# Swaps in a nanobody against exodeoxyribonuclease V subunit alpha

The target is exodeoxyribonuclease V subunit alpha from Pasteurellaceae, possibly a single domain of it: MKGYRADCVAQVLQSAVENYADFLHYIQSLSAQNAQLEDNILAEVFAKFNSVRFLTALRTGEFGVEQLNQSIAEKLRQKGLLQFKHSRDWYLGQPVMVNRNDNNVGLFNGDIGIYLGNRRVWFETGDGYKSVSISRVPSHETAFVMTVHKSQGSEFPHTFLVLPTENSPILSKELIYTALTRAKKQLTVFTAENIWKSAVRNPIKRQSGLGNLLSINNRA

The starting nanobody, numbered sequentially along the chain: EVQLQASGGGLVQAGGSLRLSCAASGSISSNYIMAWYRQSPGKERELVAKSLGGLTPIADSVKGRFTISNDAAKNTVDLQMNSLKPEDTAVYYCNARNVFGPRRSSGDADVWGQGTQVTVSS

Here is the predicted structure of the unmutated complex.
Amino acid sequence: MKGYRADCVAQVLQSAVENYADFLHYIQSLSAQNAQLEDNILAEVFAKFNSVRFLTALRTGEFGVEQLNQSIAEKLRQKGLLQFKHSRDWYLGQPVMVNRNDNNVGLFNGDIGIYLGNRRVWFETGDGYKSVSISRVPSHETAFVMTVHKSQGSEFPHTFLVLPTENSPILSKELIYTALTRAKKQLTVFTAENIWKSAVRNPIKRQSGLGNLLSINNRA
Amino acid sequence: EVQLQASGGGLVQAGGSLRLSCAASGSISSNYIMAWYRQSPGKERELVAKSLGGLTPIADSVKGRFTISNDAAKNTVDLQMNSLKPEDTAVYYCNARNVFGPRRSSGDADVWGQGTQVTVSS
């Protein structure tokens, strides 16, 4: 029997520690050396951060993006990889995802930034990198974990998919397909066995609008 | 322990078809990502197609021309290649990787089949 156990949150947290350690140690060394954040350094920072991605299906609950980001940040702090008094503060190494477009700063919904100290958040752009003052970053959230939907269009060497322990309509073969396409090299899944078996047994649905309308109208 | 044996390569004219087969010596369950990769001379190995359960994402460069299928009864993963082009010339490898892996990352080695050469002449 492989897969998810009753203590799966602990396993997700441990995996996050193992997989973000190299990234966070690198950032700590840059800060200790007062390194200049030139393009080659920023490229390495983002390459290390983007080497893994944690995805979840839910926004709320024990396995939701909000609780998981909070729990991961706290676990990383306990391990000495992050330092903050309150998780709502900006802290060195904090990854964030912008929640809405802001043309004034040139940031768009889904853009990923990393706080690298000196009140600057650095963002990867199509042309390179730019920094934005913490006072000018628009609505955002911590981004150690994101929803599968928000990862669309991106690929990562190692993708981790966190599924809840209770069955849900949001758990579909399409969700798993999306996570599978995000994994350039490896997909690792945290799930309960019954949840996984149910999700992978159902075929990929390419639903027409008619199918959705029929479901709404209670057609058997 | 899963072992993989790839076969079906050969020489084919542009526009032709080939079917590659990857036979597994152990059970291929829905817990394994099965994949086909290819490597052209002087280039890095690139993903062609994956299969996990019934999910079969295909690389954009071959979408519409290649399909991947699993046969659980025969314990094989096949790559059907149609409308072949000279740029499809490569050594093709099959691969298996467990989605649950060890709870720690080390020791989760890929299983690779030996390569099979596909040559598409113009």
């Amino acid at each position: 029997m492989k897969g998810y156990r009753a203590d799966c949150v602990a396993q997700v947290l441990q995996s996050a520690v193992e997989n973000y350690a190299d990234f966070l140690h690198y950032i700590q060394s840059l800060s200790a050396q007062n390194a200049q954040l030139e393009d080659n350094i920023l490229a390495e920072v983002f390459a290390k951060f983007n080497s893994v991605r944690f995805l979840t299906a839910l926004r709320t609950g024990e396995f939701g993006v909000e609780q998981l980001n909070q729990s991961i940040a706290e676990k990383l702090r306990q391990k000495g990889l992050l330092q903050f008094k309150h998780s709502r503060d900006w802290y060195l190494g904090q990854p964030v995802m912008v929640n809405r477009n802001d043309n004034n700063v040139g940031l768009f919904n889904g853009d990923i930034g990393i706080y690298l100290g000196n009140r600057r958040v650095w963002f990867e752009t199509g042309d390179g990198y730019k920094s934005v003052s913490i006072s000018r970053v628009p609505s955002h959230e911590t981004a150690f974990v994101m929803t599968v939907h928000k990862s669309q269009g991106s690929e990562f060497p190692h993708t981790f998919l966190v599924l809840p322990t209770e069955n849900s309509p949001i758990l579909s073969k399409e969700l798993i397909y999306t996570a599978l396409t995000r994994a350039k090299k490896q997909l690792t899944v945290f799930t309960a066995e019954n949840i996984w078996k149910s999700a992978v047994r159902n075929p990929i649905k390419r639903q027409s609008g008619l199918g959705n309308l029929l479901s709404i109208n209670n057609r058997a | 322990e899963v072992q993989l044996q790839a076969s079906g390569g050969g020489l084919v004219q542009a526009g032709g078809s080939l079917r590659l087969s990857c036979a597994a010596s152990g059970s291929i369950s829905s817990n394994y990502i099965m994949a086909w990769y290819r490597q052209s001379p002087g280039k890095e190995r690139e993903l062609v197609a994956k299969s996990l359960g019934g999910l079969t994402p295909i690389a954009d460069s071959v979408k519409g021309r290649f399909t991947i299928s699993n046969d659980a009864a025969k314990n094989t993963v096949d790559l059907q290649m149609n409308s072949l082009k000279p740029e499809d010339t490569a050594v093709y490898y099959c691969n298996a990787r467990n989605v649950f892996g060890p709870r720690r990352s080390s020791g989760d080695a890929d299983v690779w089949g030996q390569g099979t050469q596909v040559t598409v002449s113009s």

Every structure here, and every gain, loss or tie, is computed rather than measured.

## V99L and R103K

In this model, V99L with R103K leaves the binder far worse at binding the target. In the parent sequence, CDR3's Val99 pairs backbones with the target's Val189 and rests against Trp196, while Arg103 hydrogen-bonds to Gln11. The mutant has no reliable pose, so its contacts cannot tell us which swap is responsible.

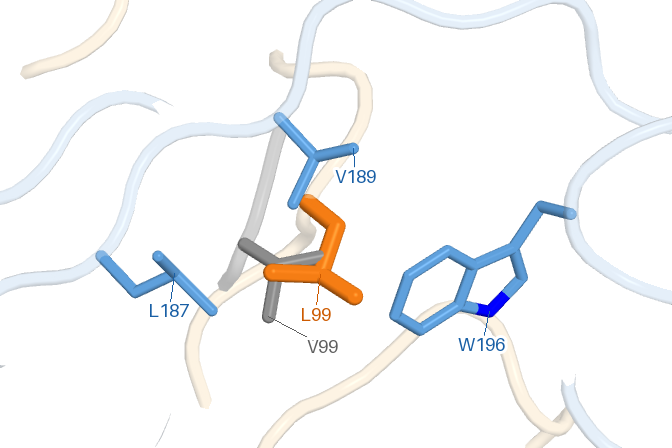
V99L near target Leu187, Val189 and Trp196, with the old side chain gray, the new one orange and target residues blue. In every panel, a dashed line is a polar contact in that particular model; a bond that most other predictions lack is treated as absent in the text.

## S30N and V99L

Between the parent sequence and the S30N/V99L mutant, the predicted better binder is the parent, by far. CDR1's Ser30 only grazes target Trp196 and Val200, and again the mutant cannot be placed with confidence. Suspicion falls on the shared V99L, since valine suits strand-like backbone pairing better than leucine does.

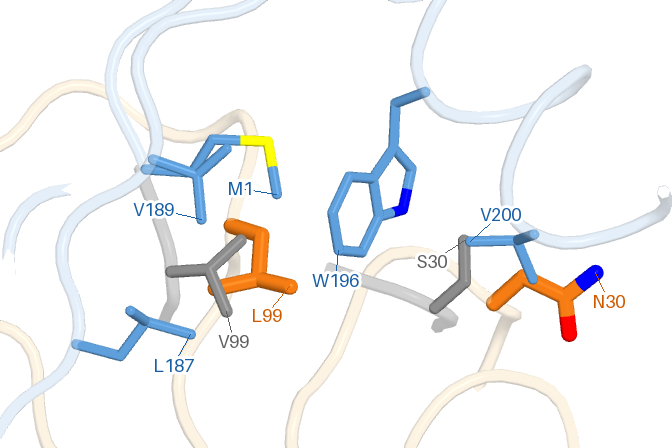
S30N and V99L near target Leu187, Val189, Trp196 and Val200.

## R97Q

Introduced alone, R97Q produces a large predicted gain in binding. CDR3's Arg97 hydrogen-bonds to target Gln186 and lies against it. Gln97 still lies there, but hydrogen-bonds to the backbone of Lys185 and Leu187. The pose shifts, bringing binder Arg103 against target Thr188.

A short, neutral amide can both donate and accept hydrogen bonds, which plausibly suits this exposed backbone better than arginine's long, charged side chain. This mutant becomes the parent sequence.

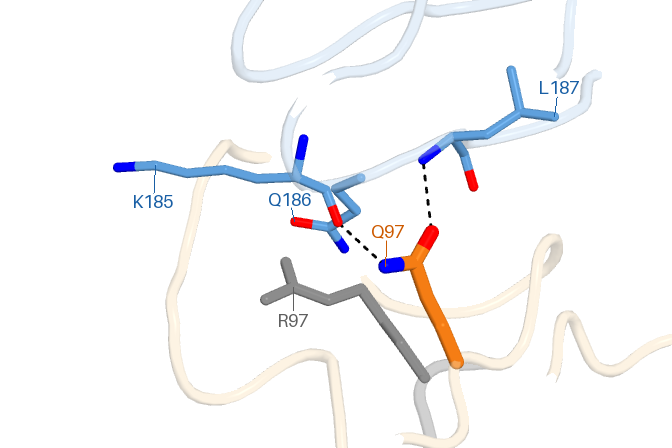
R97Q beside target Lys185, Gln186 and Leu187.

## S30D

With S30D, predicted binding appears essentially unaffected. Asp30 keeps the backbone hydrogen bond to target Trp196 and the Val200 contact that Ser30 now makes, and adds a salt bridge to Arg201. The cost of stripping water from the charges may cancel that benefit. The parent sequence keeps Ser30.

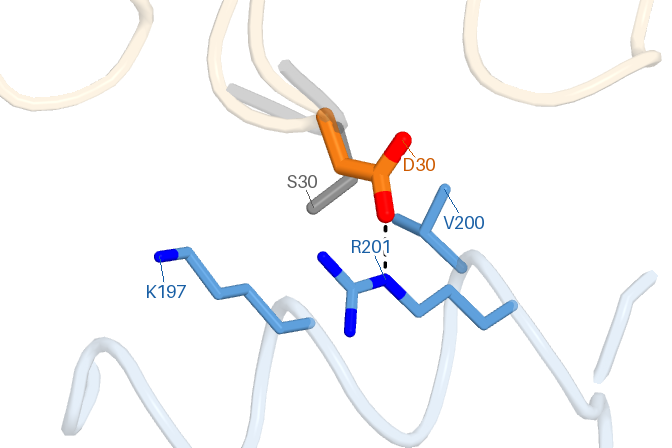
S30D near target Lys197, Val200 and Arg201.

## I33M and G101A

Together, I33M and G101A are expected to strengthen the complex. In CDR1, Met33 covers the same target residues as isoleucine, Leu180 and Leu187. In CDR3, Gly101 has no stable contact, whereas Ala101 pairs backbones with target Val189, hydrogen-bonds through its backbone to Tyr4 and touches Phe190.

As the pose adjusts, binder Val99 reaches target Leu187 and Ser30 adds a hydrogen bond to Trp196, though some contacts go, including Phe100's with Val189. Alanine may steady the loop, but neither swap is tested alone. Both enter the parent sequence.

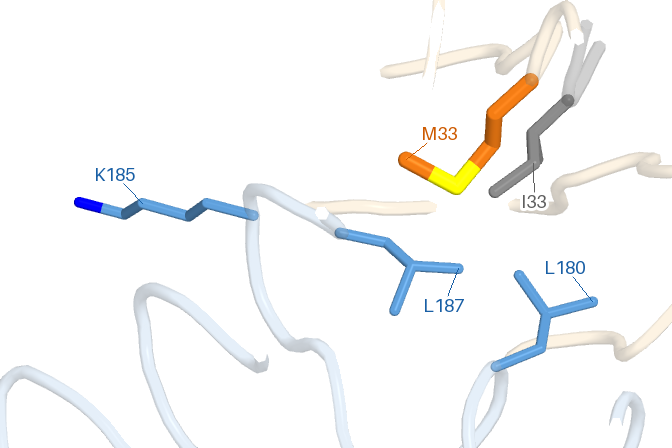
I33M near target Leu180, Lys185 and Leu187.

## G53S and L55W

Introducing G53S and L55W sharply lowers predicted affinity. In CDR2, Ser53 rests on target Val200, which glycine only skims. Leu55 fits against Lys173, Ile176 and Tyr177 on a target helix, while Trp55 touches Tyr177 and Leu180 instead.

The binder moves, and its Met33 loses both target leucines. The bulky indole may not fit leucine's spot, although serine could contribute too. Neither swap is kept.

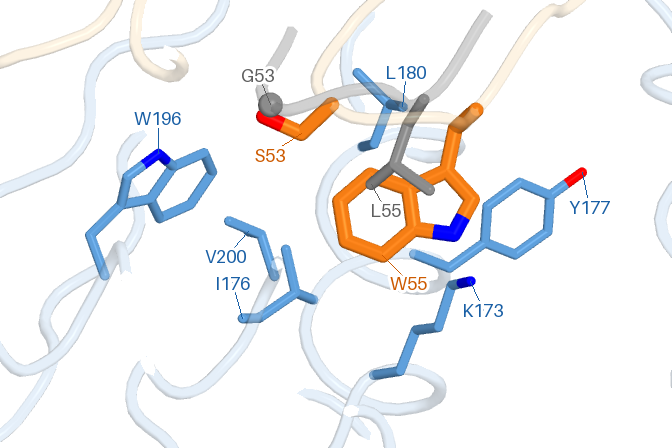
G53S and L55W near target Lys173, Ile176, Tyr177, Leu180 and Val200.

## L55P

L55P appears to leave the modelled binder far worse at binding. Pro55 just brushes target Tyr177, giving up leucine's fit along the helix. In the shifted pose, binder Pro57 leaves Tyr177 and Leu180, and Gln97 loses its bond to the Lys185 backbone.

Proline has little reach and restricts the loop. Taken with the tryptophan mutant, this suggests that leucine's size and shape matter, so Leu55 stays.

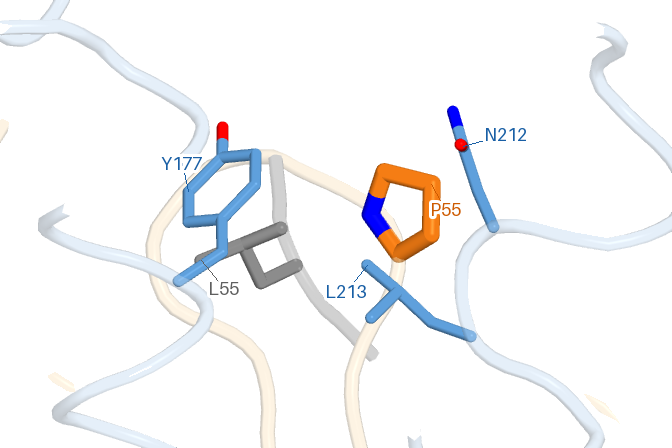
L55P near target Tyr177, with the old binder laid onto the new pose.

## N31M and L52Q

Of the parent sequence and the N31M/L52Q mutant, the parent is predicted to bind much better. CDR1's Asn31 hardly reaches target Trp196, while Met31 lies against Glu193, Trp196 and Lys197. In CDR2, however, Leu52 spans target Leu180 and Trp196, and Gln52 retains only Trp196.

The pose changes, costing binder Ser30 its bonds to Trp196 and Lys50 its packing against Leu180. A polar amide in this greasy patch is the likelier problem, though the swaps are not separated.

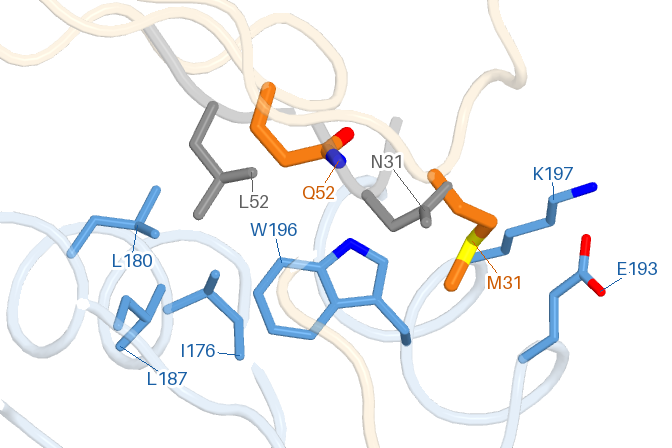
N31M and L52Q near target Leu180, Glu193, Trp196 and Lys197.

## V99L and R104S

Added to the parent sequence, V99L and R104S produce a large predicted loss in binding. Neither arginine nor serine at CDR3 position 104 holds a steady contact. Leu99 keeps valine's contacts with target Leu187, Val189 and Trp196, but the pose shifts. Binder Ala101 loses its Val189 pairing and Phe190 contact, and Met33 loses Leu187.

Leucine's extra bulk may displace its neighbours. Every V99L mutant so far fares badly, although each carries a second swap. Val99 stays.

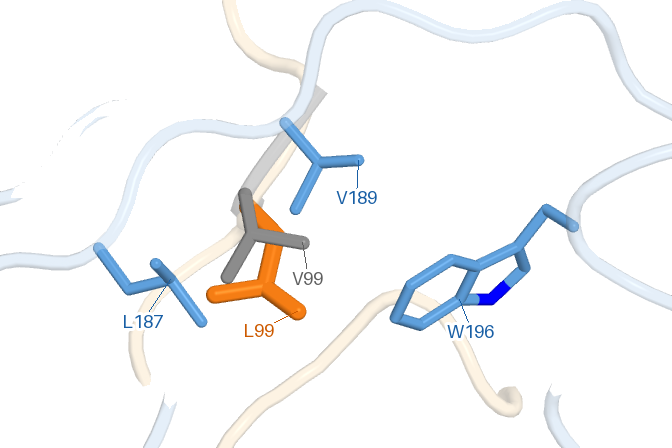
V99L beside target Leu187, Val189 and Trp196.

## G53S and A101I

With G53S and A101I, computed binding appears about the same. Ser53 hydrogen-bonds to target Trp196 and touches Val200, while Ile101 gives up alanine's hold on Tyr4, Val189 and Phe190 and merely grazes Thr188. In the new pose, binder Pro102 takes over Phe190 and Phe100 regains Val189, but Ser30 loses its Trp196 bonds.

Gains and losses may balance, and the parent sequence stands. Ser53 is tolerated here, which points toward Trp55 in the earlier pair.

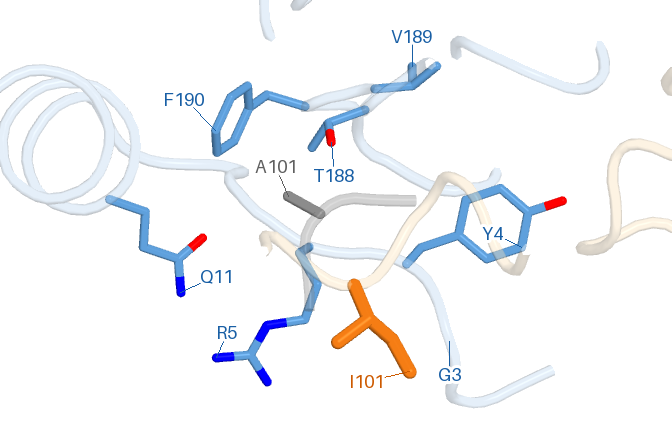
A101I near target Tyr4, Thr188, Val189 and Phe190.

## P57I and F100R

P57I with F100R is expected to leave the complex about as strong as before. CDR2's Ile57 covers target Tyr177, Leu180 and Thr181, just as proline does. CDR3's Arg100 keeps phenylalanine's contacts with Thr191 and Trp196, reaches Glu193 and hydrogen-bonds to the Thr191 backbone. Arginine's hydrocarbon stem can probably stand in for the ring. Neither swap is carried forward.

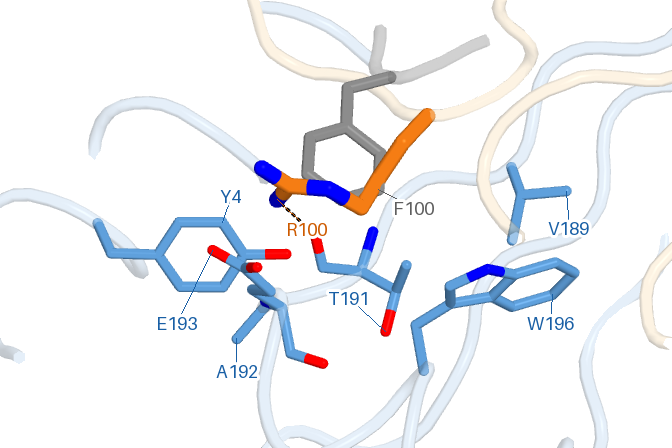
F100R near target Thr191, Glu193 and Trp196.

## F100L and R103K

Introducing F100L and R103K keeps predicted affinity roughly level. Leu100 stays on target Trp196 and trades Thr191 for Val189, so an aromatic ring seems optional. Arg103 by now only skims target Arg5, Asp7 and Gln11, while Lys103 rests on Thr188. Lysine's acceptability here adds to the case against Leu99 in the first mutant. The parent sequence is unchanged.

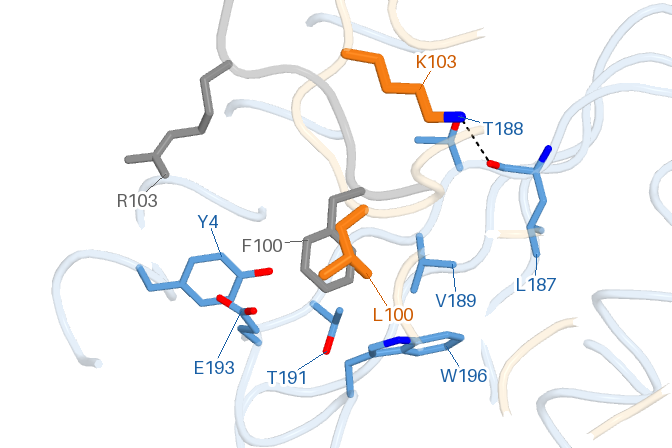
F100L and R103K near target Thr188, Val189, Thr191 and Trp196.

## S30M and G53Q

In this model, S30M and G53Q leave the binder about equally able to bind. Met30 keeps the backbone bond to target Trp196 and exchanges serine's side-chain hydrogen bond for packing against Trp196 and Lys197. Gln53, unlike glycine, settles on Val200 and makes a backbone hydrogen bond to Lys173. The contacts don't explain why these additions bring no gain, and neither swap is adopted.

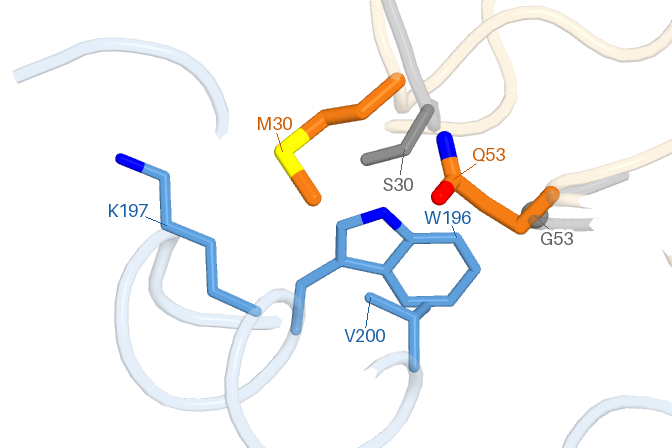
S30M and G53Q near target Trp196, Lys197 and Val200.

## L52D and P57E

Between the parent sequence and the L52D/P57E mutant, the parent is by far the better predicted binder. Its Leu52 and Pro57 together cover target Tyr177, Leu180, Thr181 and Trp196, whereas the mutant finds no dependable pose. Burying carboxylates against this largely nonpolar surface is probably costly, though the blame cannot be divided between them.

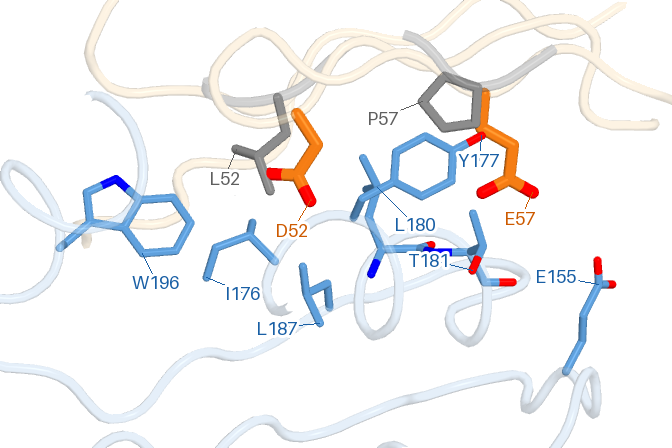
L52D and P57E near target Tyr177, Leu180, Thr181 and Trp196, with the mutant laid onto the earlier design's pose.

## G53A and P57V

Introduced together, G53A and P57V produce a predicted gain in binding. Ala53 rests on target Val200 and makes a backbone hydrogen bond to Lys173, both of which glycine only skims. Val57 keeps Leu180 but drops proline's contacts with Tyr177 and Thr181. Binder Leu52 also reaches target Ile176, while Ser30 loses its backbone bond to Trp196.

CDR2 may simply sit better, but Gln53 makes the same contacts as Ala53 without a gain, so the credit belongs to the pair. Both swaps are kept.

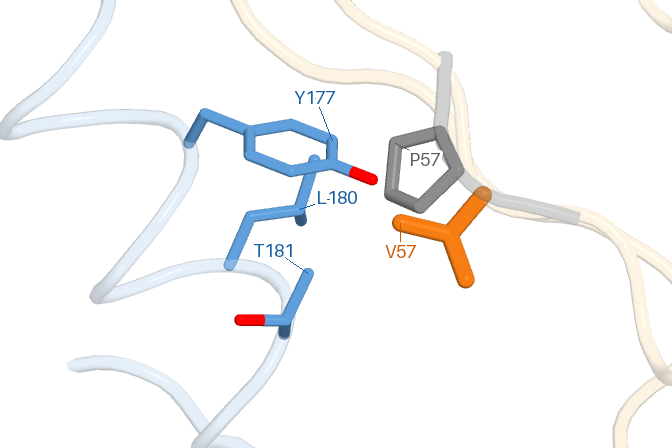
P57V near target Tyr177, Leu180 and Thr181.

## What this target wants from a binder

The best design carries I33M, G53A, P57V, R97Q and G101A, and is predicted to bind far better than the start, with a confidently modelled interface: EVQLQASGGGLVQAGGSLRLSCAASGSISSNYMMAWYRQSPGKERELVAKSLAGLTVIADSVKGRFTISNDAAKNTVDLQMNSLKPEDTAVYYCNAQNVFAPRRSSGDADVWGQGTQVTVSS

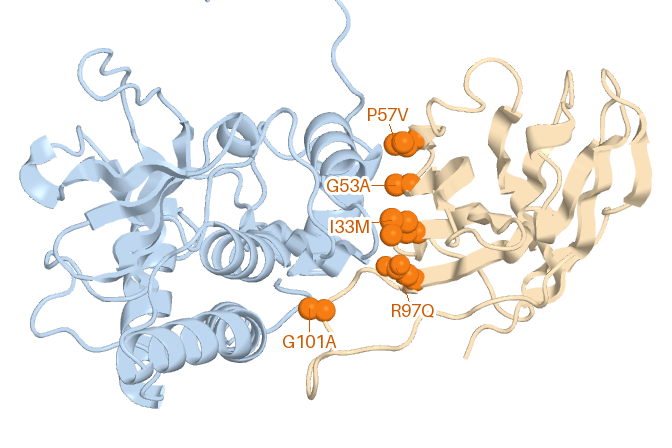
The whole final complex, with the target pale blue, the binder pale orange and side chains that differ from the start as orange spheres.

The predictions favor nonpolar side chains over the target's Ile176, Tyr177, Leu180, Leu187, Trp196 and Val200. The binder covers them with Met33, Leu52, Ala53, Leu55 and Val57, while its Lys50, never varied, hydrogen-bonds to the backbone of target Leu180 and Ala183.

They also favor satisfying the backbone along the target strand from Gln186 to Phe190. Glutamine at binder position 97 is the clearest single improvement, and compact Val99 and Ala101 pair with target Val189. Binder positions 30, 53, 100 and 103 appear more forgiving, and extra contacts there do not guarantee a predicted gain.

Avoid proline at binder position 55 and, on the evidence of paired swaps, tryptophan at 55, leucine at 99, polar or acidic residues at 52, and possibly an acid at 57.